A nanobody against the LptB ATPase

Target, the bacterial lipopolysaccharide export ATP-binding protein LptB: MELLRVDNLSILFGGLKAVSEFNLTLEKNEIHGLIGPNGSGKTTCFNMLTGVYQPTTGEIKLDGKSLVGHKPYEITKMGVARTFQNIRLFKDLTVLDNVRLSYHFRAKNGLISSILRLPLYYKEEKQIEKNAMELLEIFGLHENAADLAKNLPYGKQRRLEIARALATSPRLLLLDEPAAGMNPQETMDLMETIKFVKEKFDLSVLLIEHDMKFVMNICEKIIVLDHGQTIARGVPDEIKRNPKVIEAYIGEEVSVSA

Starting nanobody: QVQLQESGGGLVQAGGSLRLSCAASGTISIPNFMGWYRQAPGKEREFVATIGYVGSTDYADSVKGRFTISRDNAKNTVYLQMNSLKPEDTAVYYCAVSRNFSLRYAYWGQGTQVTVSS

Here is the predicted structure of the unmutated complex.
């Protein structure tokens, strides 16, 4: 069952095609990878999927509904959540409060209603706290609920960012180099977390990674970009043996050897 | 398509006990809240109990200390152990399951009758 369909997506910056004819079909409850050398257009694709950039040509459909022309906050309401390479937390707020804030933005009409209907306001806040604590416990962060987010170890800060993204009840989760800066144990824990989240939250994941090893362990399908163009797509075993993929990465490896 | 099937209802004497079960089938997001609601004749549906995926619970004041909610995540099943039953507990009991950590329940069962005779 198709969740995300991207058809011939292209974008020009000053006449330069930053991404050319990008195509992707992501099924429900799948993890796909978008990989390639630095500067290959991966982040530009995520920016188009989230409405940060509007494509020059092409189409993006989530569960049959076009995302093109919508602003980022509208796309979030439509079911797309995203994390970034740099962790974006409210570092001076508690772990619990970082998650609770996601629920408050959904209660746009609740401020006036809550003031006029105090018992409903307190009931909703109690439920928000319960939902947030359940989410934190699933991510192994419940004992840190009262800690400031900045005081968490880096790997836990990444887990908190993912947990907060899930509070918006997304259909599609976009992860931008989520393992960047992690040691091997943190990377393994993150992979297990992403697999758990995909299975248990019944959502689809598209992730950007540079590390082929990470992608081979977690992704069902992989798309490889180079200079804004798709050079390969397939299952992990096909991709790691693909000569075009090997060649695209050899420049970084061979220059060290020489 | 999520389907909820309640069981365990019936007729019981005041002071007795019943155990309700609700099995969820189909594709649902398992990190969710599961709960029980009830509706007596001529009254609105009211909250009874809820349980989160990791076991946090909440109860209506009228059932605290008498009712215990539990869940089996492997079976996607929620239970309600009802002890020290009173005639006021007579109602149709509905199972409910949320989608994800949504604040609203997305799926409801058809209900099971519980009748407590004096």
């Amino acid at each position: 069952m198709e969740l995300l369909r991207v058809d011939n997506l292209s974008i020009l910056f000053g006449g330069l095609k930053a991404v050319s004819e990008f195509n992707l079909t992501l099924e429900k409850n799948e993890i796909h990878g978008l990989i390639g050398p630095n500067g290959s257009g991966k982040t530009t694709c995520f920016n188009m999927l989230t409405g940060v950039y509007q494509p020059t040509t092409g189409e993006i459909k989530l569960d049959g509904k076009s995302l093109v022309g919508h602003k980022p906050y509208e796309i979030t309401k439509m079911g797309v959540a995203r994390t970034f390479q740099n962790i974006r937390l409210f570092k001076d707020l508690t772990v619990l409060d970082n998650v609770r804030l996601s629920y408050h933005f959904r209660a746009k009409n609740g401020l006036i209603s809550s003031i006029l209907r105090l018992p409903l306001y307190y009931k909703e806040e109690k439920q928000i706290e319960k939902n947030a604590m359940e989410l934190l416990e699933i991510f192994g962060l419940h004992e840190n609920a009262a800690d400031l987010a900045k005081n968490l170890p880096y790997g836990k800060q990444r887990r908190l960012e993912i947990a907060r993204a899930l509070a918006t009840s997304p259909r599609l989760l976009l992860l931008d180099e989520p393992a960047a800066g992690m040691n091997p144990q943190e990377t393994m824990d993150l992979m297990e977390t992403i697999k758990f989240v995909k299975e248990k939250f019944d959502l689809s994941v598209l992730l950007i990674e540079h590390d082929m090893k990470f992608v081979m362990n977690i992704c069902e399908k992989i798309i490889v970009l180079d200079h804004g163009q798709t050079i390969a797509r397939g299952v992990p075993d096909e991709i790691k043996r693909n000569p075009k993929v090997i060649e695209a990465y050899i420049g970084e490896e061979v220059s060290v050897s020489a | 398509q999520v389907q909820l099937q309640e069981s365990g209802g019936g007729l019981v004497q005041a002071g007795g006990s019943l155990r309700l079960s609700c099995a969820a089938s189909g594709t649902i997001s398992i990190p969710n809240f599961m709960g029980w609601y009830r509706q007596a004749p001529g009254k609105e549906r009211e909250f009874v109990a809820t349980i989160g995926y990791v076991g946090s619970t909440d109860y209506a004041d009228s059932v605290k200390g008498r009712f215990t909610i539990s869940r089996d995540n492997a079976k996607n099943t929620v239970y309600l152990q009802m002890n020290s039953l009173k005639p006021e507990d007579t109602a149709v009991y509905y199972c409910a399951v949320s989608r994800n950590f949504s604040l609203r329940y997305a799926y409801w069962g058809q209900g099971t009758q519980v009748t407590v005779s004096s």

The site was a helical surface of LptB. The binder's CDR1 lay against target Lys200 and Phe201, CDR2 surrounded target Glu134, and CDR3 reached target Tyr103, Leu135 and Ile138. Both chains are numbered sequentially, without an antibody scheme. All structures, and all verdicts on whether binding rose, fell or held, came from computation rather than measurement.

1. The first mutant combined V54L, D58T and F101L. Val54 had touched target Glu134 and Glu137, Asp58 had paired with target Lys130, and Phe101 had covered target Leu135, Ile138 and Phe201. It was predicted to be a worse binder than the starting design. No reliable complex emerged to show why.

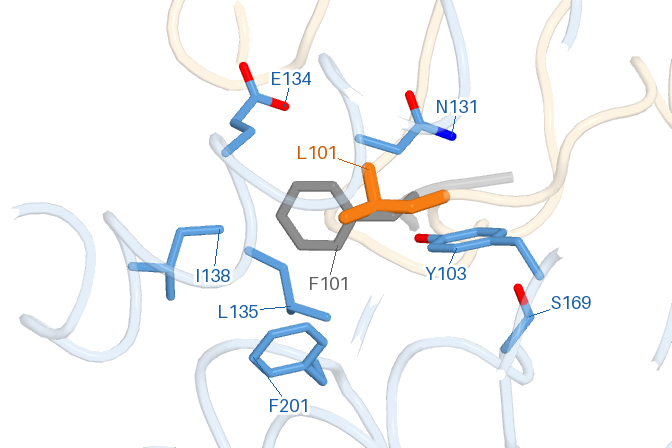
F101L near target Leu135, Ile138 and Phe201, with the old side chain gray, the new one orange and target residues blue. Each close-up shows one of several predicted models, with close polar atoms joined by dashes; some don't hold up in repeat predictions, and the text doesn't count them.

2. V54L and F101L were next joined by F33L, whose phenylalanine had rested on target Asn131 and Glu134. Against the starting design, predicted binding was better, and this mutant became the current lead. Leu33 met target Gln127, Leu54 kept valine's contacts, and Leu101 lay on target Asn131, Glu134 and Leu135. Binder Arg99 gained hydrogen bonds to the backbone of target Ser169 and Pro170. The smaller side chains may have let the loops settle differently.

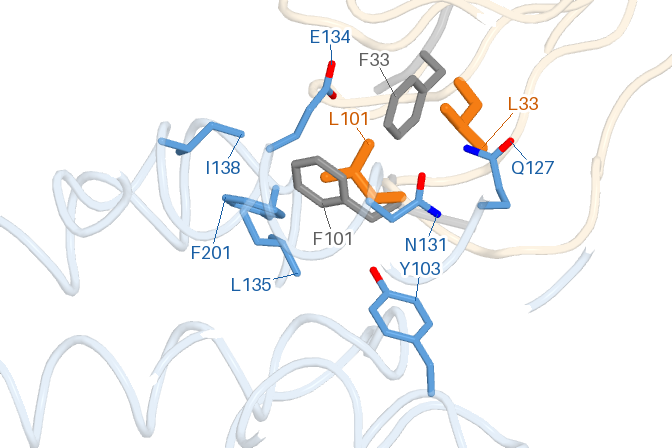
F101L and F33L near target Gln127, Asn131, Glu134 and Leu135.

3. I30V, D58Q and S102N altered all three loops. Ile30 had bonded backbone to backbone with target Lys200, Asp58 had paired with target Lys126 and Lys130, and Ser102 had grazed target Asn131 and Ser169. Modelling placed the mutant far below the current lead. Its position was unresolved, and no single cause could be assigned.

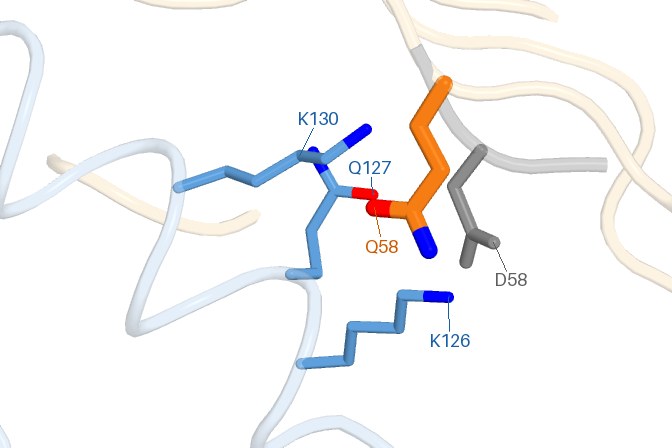
D58Q near target Lys126, Gln127 and Lys130.

4. D58T, L103P and R104N replaced the same lysine-paired aspartate, a leucine lying on target Tyr103, Gln127 and Ile128, and an arginine paired with target Glu124. This was probably a better binder, by prediction, and became the current lead. Thr58 made only glancing contact, Pro103 retained target Tyr103 and Ile128, and Asn104 hydrogen-bonded to the backbone of target Arg106. Binder Gly55 gained a backbone bond to target Glu134, while binder Leu33 moved to target Asn131. Proline may have stiffened CDR3, and the lost salt bridges were apparently dispensable in this combination.

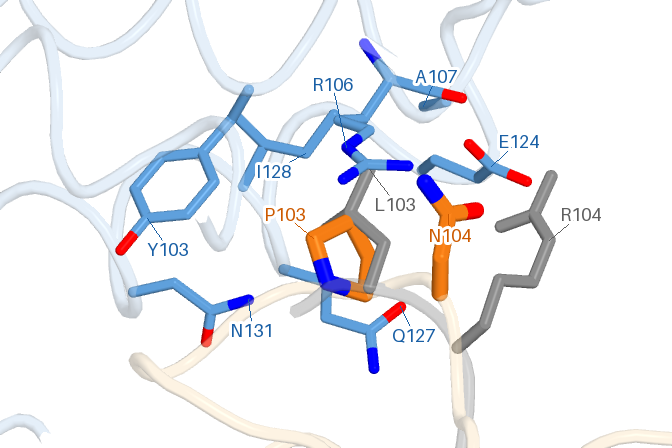
L103P and R104N near target Tyr103, Arg106, Glu124 and Ile128.

5. T27V and S56N removed two hydroxyls. Thr27 had touched target Asp202, and Ser56 had hydrogen-bonded to target Glu134 through both backbone and side chain. Relative to the current lead, the computed result was far worse, with no dependable binding geometry. Asparagine may have been too long to reproduce serine's bond, although T27V could also have contributed.

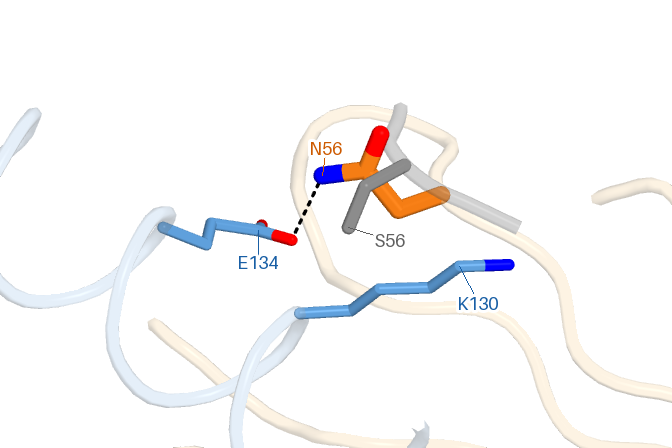
S56N near target Lys130 and Glu134.

6. Y53L, R99V and N100H changed a set of hydrogen-bonding residues. Tyr53's backbone had bonded to target Glu134, Arg99 to target Ser169, Pro170, Phe201 and Asp202, and Asn100 to target Tyr103 and Leu166. The calculation put this mutant far beneath the current lead and found no convincing placement. Valine lacks arginine's reach and side-chain donors, a plausible part of the loss.

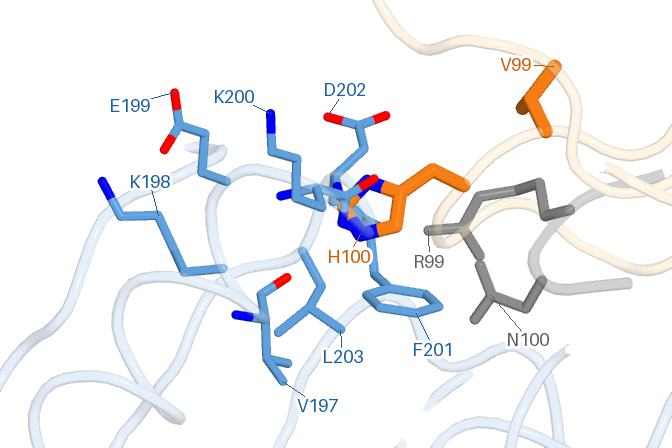
R99V and N100H, overlaid on the earlier design's pose, near target Lys200, Phe201 and Asp202.

7. Y105F and A106D modified a tyrosine that had brushed target Gln127 and an alanine with no lasting target contact. The mutant was predicted to bind better and became the current lead. Phe105 had no steady partner, but Asp106 formed a salt bridge with target Arg106, and binder Tyr107 gained a hydrogen bond to target Arg171. Charge pairing was the likeliest explanation, though neither mutation was tested alone.

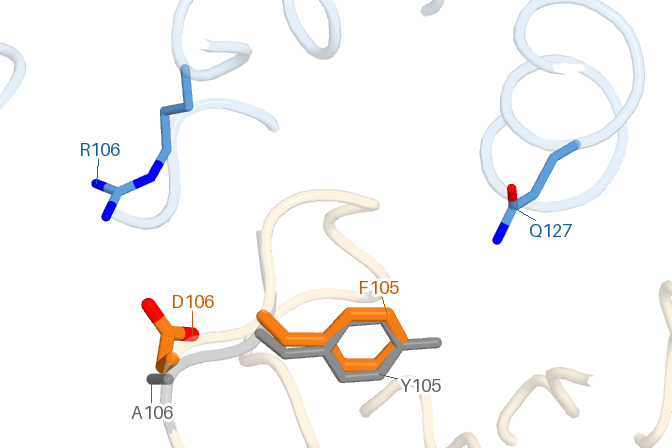
A106D and Y105F near target Arg106 and Gln127.

8. T50I, Y53A and R99M came next. Thr50 had skimmed target Gln127, Tyr53's backbone had held target Glu134, and Arg99 had bonded to the backbone of target Ser169, Pro170 and Phe201. Compared with the current lead, predicted binding was far worse. The nanobody docked differently, with Ile50 on target Phe90 and Leu101, Met99 on target Tyr73, and Ala53 free. Methionine, long but nonpolar, presumably could not replace arginine as an anchor.

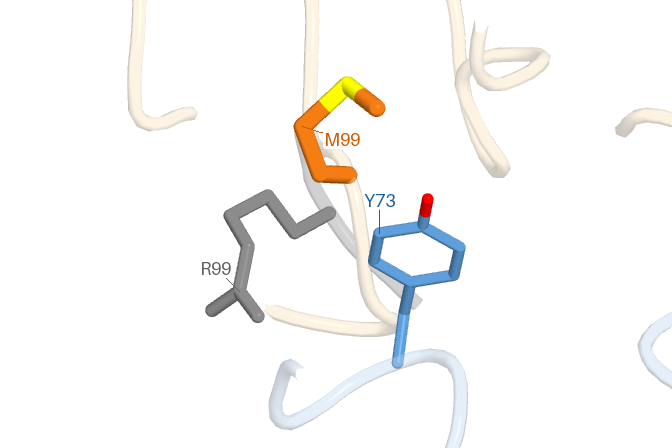
R99M near target Tyr73, with the old binder overlaid on the new pose.

9. T58N and L101F replaced a threonine at the fringe of target Gln127 and Lys130 and a leucine seated on target Glu134 and Leu135. Modelling ranked the pair far below the current lead and gave no trustworthy complex. Phenylalanine had fitted the starting design, so any crowding probably depended on the intervening mutations.

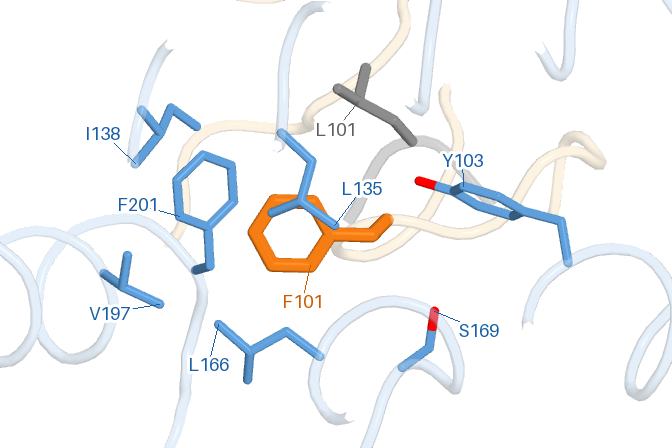
L101F near target Tyr103, Leu135, Ile138 and Phe201.

10. P31Y, T50S and L101S altered the proline nestled against target Ile138, Lys200 and Phe201, the threonine near target Gln127, and the leucine on target Leu135. The prediction was a far worse binder, without a settled orientation. Tyrosine may have overfilled proline's niche, while serine offered little nonpolar surface in place of leucine.

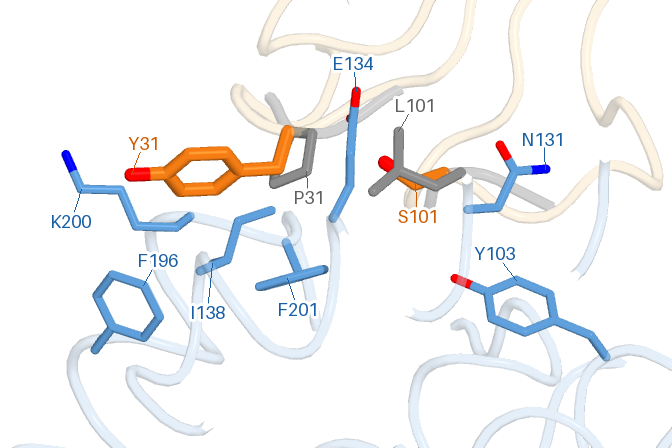
P31Y and L101S near target Glu134, Ile138, Lys200 and Phe201.

11. L101F was paired with Y107F. Leu101 had contacted target Asn131, Glu134 and Leu135, and Tyr107 had hydrogen-bonded to target Arg171. Against the current lead, the mutant was computed to be far worse, and its placement was uncertain. Loss of the tyrosine hydroxyl may have compounded a poor fit at binder position 101.

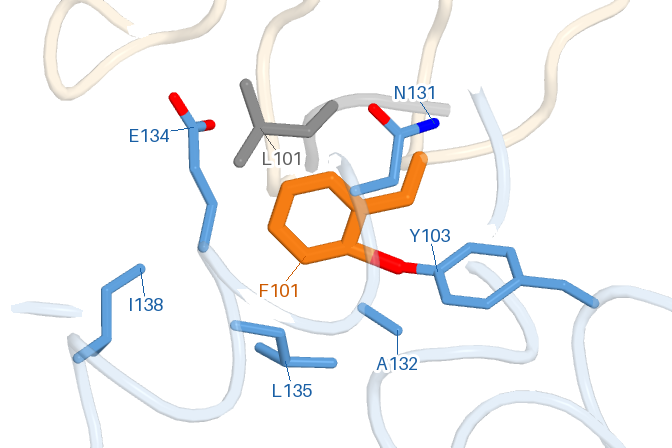
L101F near target Asn131, Glu134, Leu135 and Ile138.

12. G55R, S56R and T58G remodelled CDR2. Gly55 and Ser56 had hydrogen-bonded to target Glu134, and Thr58 had lightly touched target Gln127 and Lys130. Prediction put the mutant well below the current lead, with no credible docking. Although arginine complements glutamate in charge, such bulk probably disrupted the compact turn around it.

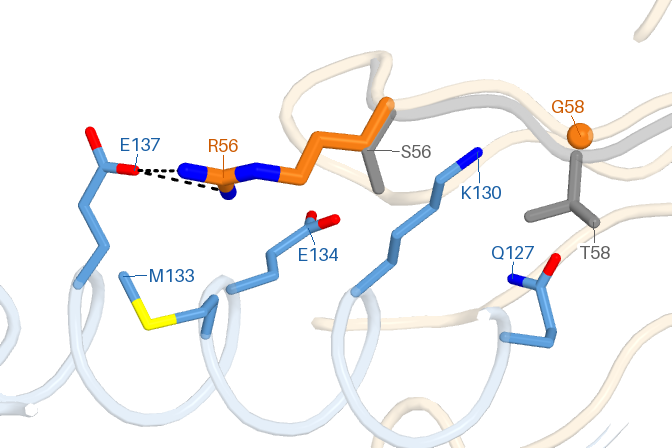
S56R and T58G near target Lys130, Glu134 and Glu137.

13. T58Y and L101F put aromatic rings where threonine had grazed target Lys130 and leucine had covered target Leu135. This was predicted to be a much worse binder. No reliable structure distinguished the two effects, though either ring might have crowded the target helix.

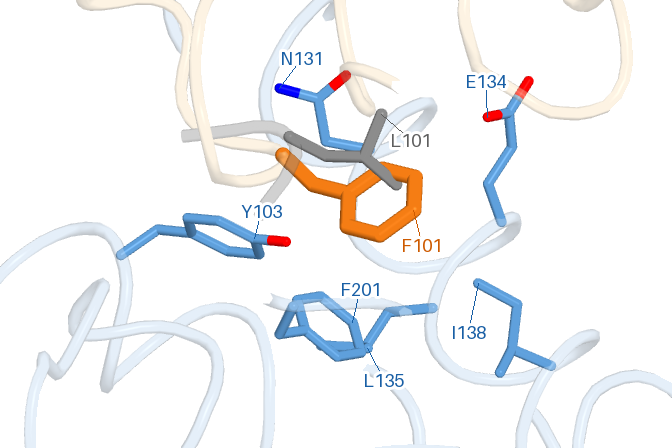
L101F near target Tyr103, Glu134, Leu135 and Phe201.

14. L54F, L101F and P103L enlarged residues that had touched, respectively, target Glu134 and Glu137, target Glu134 and Leu135, and target Tyr103 and Ile128. Beside the current lead, modelled binding was far worse, with no well-defined complex. Every return to Phe101 had now lost heavily, suggesting that the revised loops preferred leucine, although that mutation was never isolated.

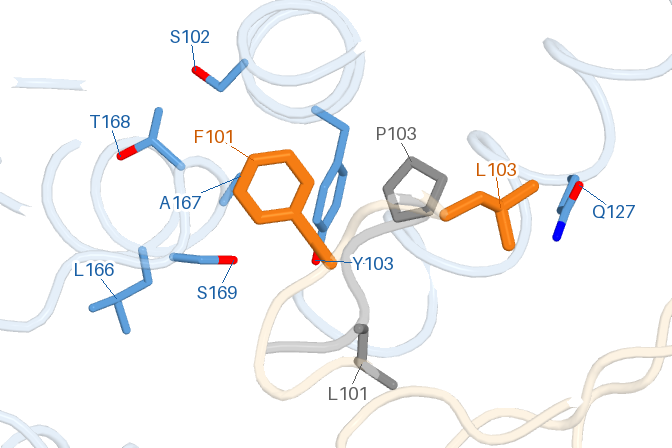
L101F and P103L, overlaid on the earlier design's pose, near target Tyr103, Gln127 and Ser169.

15. T50L, R99S and N100R replaced the threonine near target Gln127, the arginine anchored at target Ser169, Pro170 and Phe201, and the asparagine bonded to target Tyr103 and Leu166. Computation placed the mutant far below the current lead. The nanobody shifted, and binder Ile30 lost target Lys200. Leu50 lay on target Glu124 and Gln127, and Ser99 scarcely reached target Ser169. Arg100 bonded to the backbone of target Thr168 but approached target Arg106. Repulsion and the missing anchor probably outweighed the new contacts.

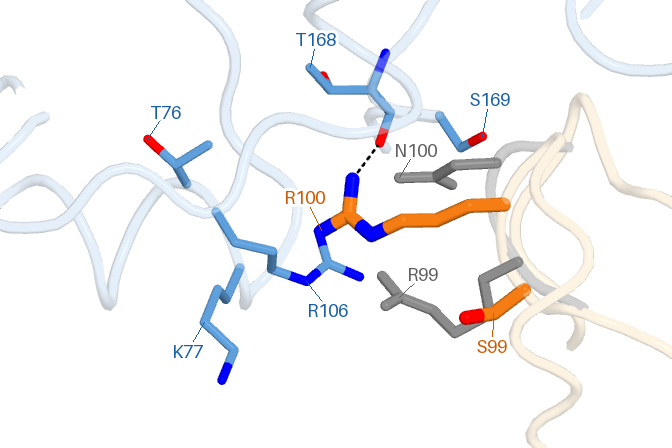
N100R and R99S near target Arg106, Thr168 and Ser169, with the old binder overlaid on the new pose.

16. I30Q, P31W and L33H changed CDR1, where Ile30 had held target Lys200, Pro31 had touched target Ile138, Lys200 and Phe201, and Leu33 had met target Asn131. The mutant was predicted to bind far worse and could not be placed with confidence. Like tyrosine, tryptophan may have been too large for proline's niche.

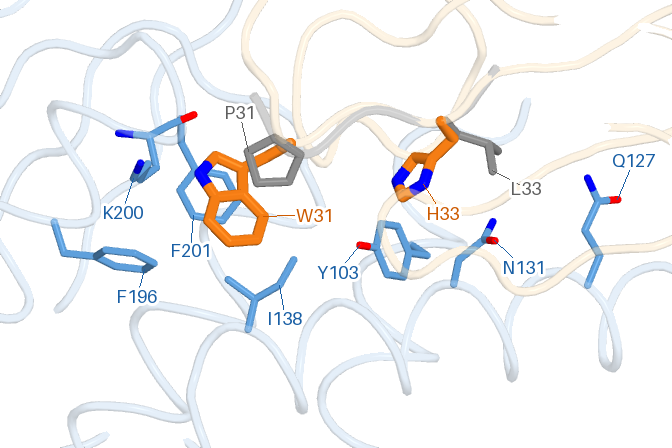
P31W and L33H, overlaid on the earlier design's pose, near target Asn131, Ile138, Lys200 and Phe201.

Mutant 7 was the best overall, carrying F33L, V54L, D58T, F101L, L103P, R104N, Y105F and A106D. It was predicted to bind far better than the starting nanobody, with moderate confidence in the interface.

Final sequence: QVQLQESGGGLVQAGGSLRLSCAASGTISIPNLMGWYRQAPGKEREFVATIGYLGSTTYADSVKGRFTISRDNAKNTVYLQMNSLKPEDTAVYYCAVSRNLSPNFDYWGQGTQVTVSS

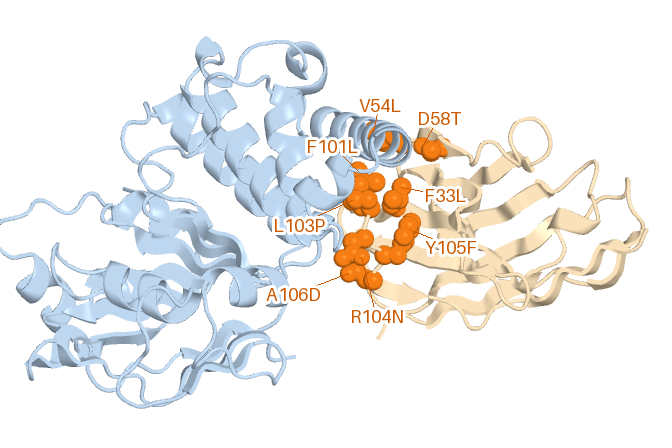
The final complex, with the target pale blue, the binder pale orange and side chains differing from the start as orange spheres.

The predictions favored a compact CDR2 turn, with binder residues 53 to 56 offering backbone hydrogen bonds to target Glu134 and Ser56 adding its hydroxyl. They favored modest nonpolar side chains for packing: binder Pro31 on target Ile138 and Phe201, Leu33 on target Asn131, Leu101 on target Leu135, and Pro103 on target Tyr103 and Ile128. Binder Arg99 and Asn100 supplied donors to the target backbone around Leu166 to Pro170 and at Phe201, while binder Asn104, Asp106 and Tyr107 gave polar or acidic partners to target Arg106 and Arg171. Although mutations were only tested in groups, the predictions argued against replacing binder Arg99, enlarging Pro31, Gly55 or Ser56, restoring Phe101 to the revised loops, or placing positive charge near target Arg106.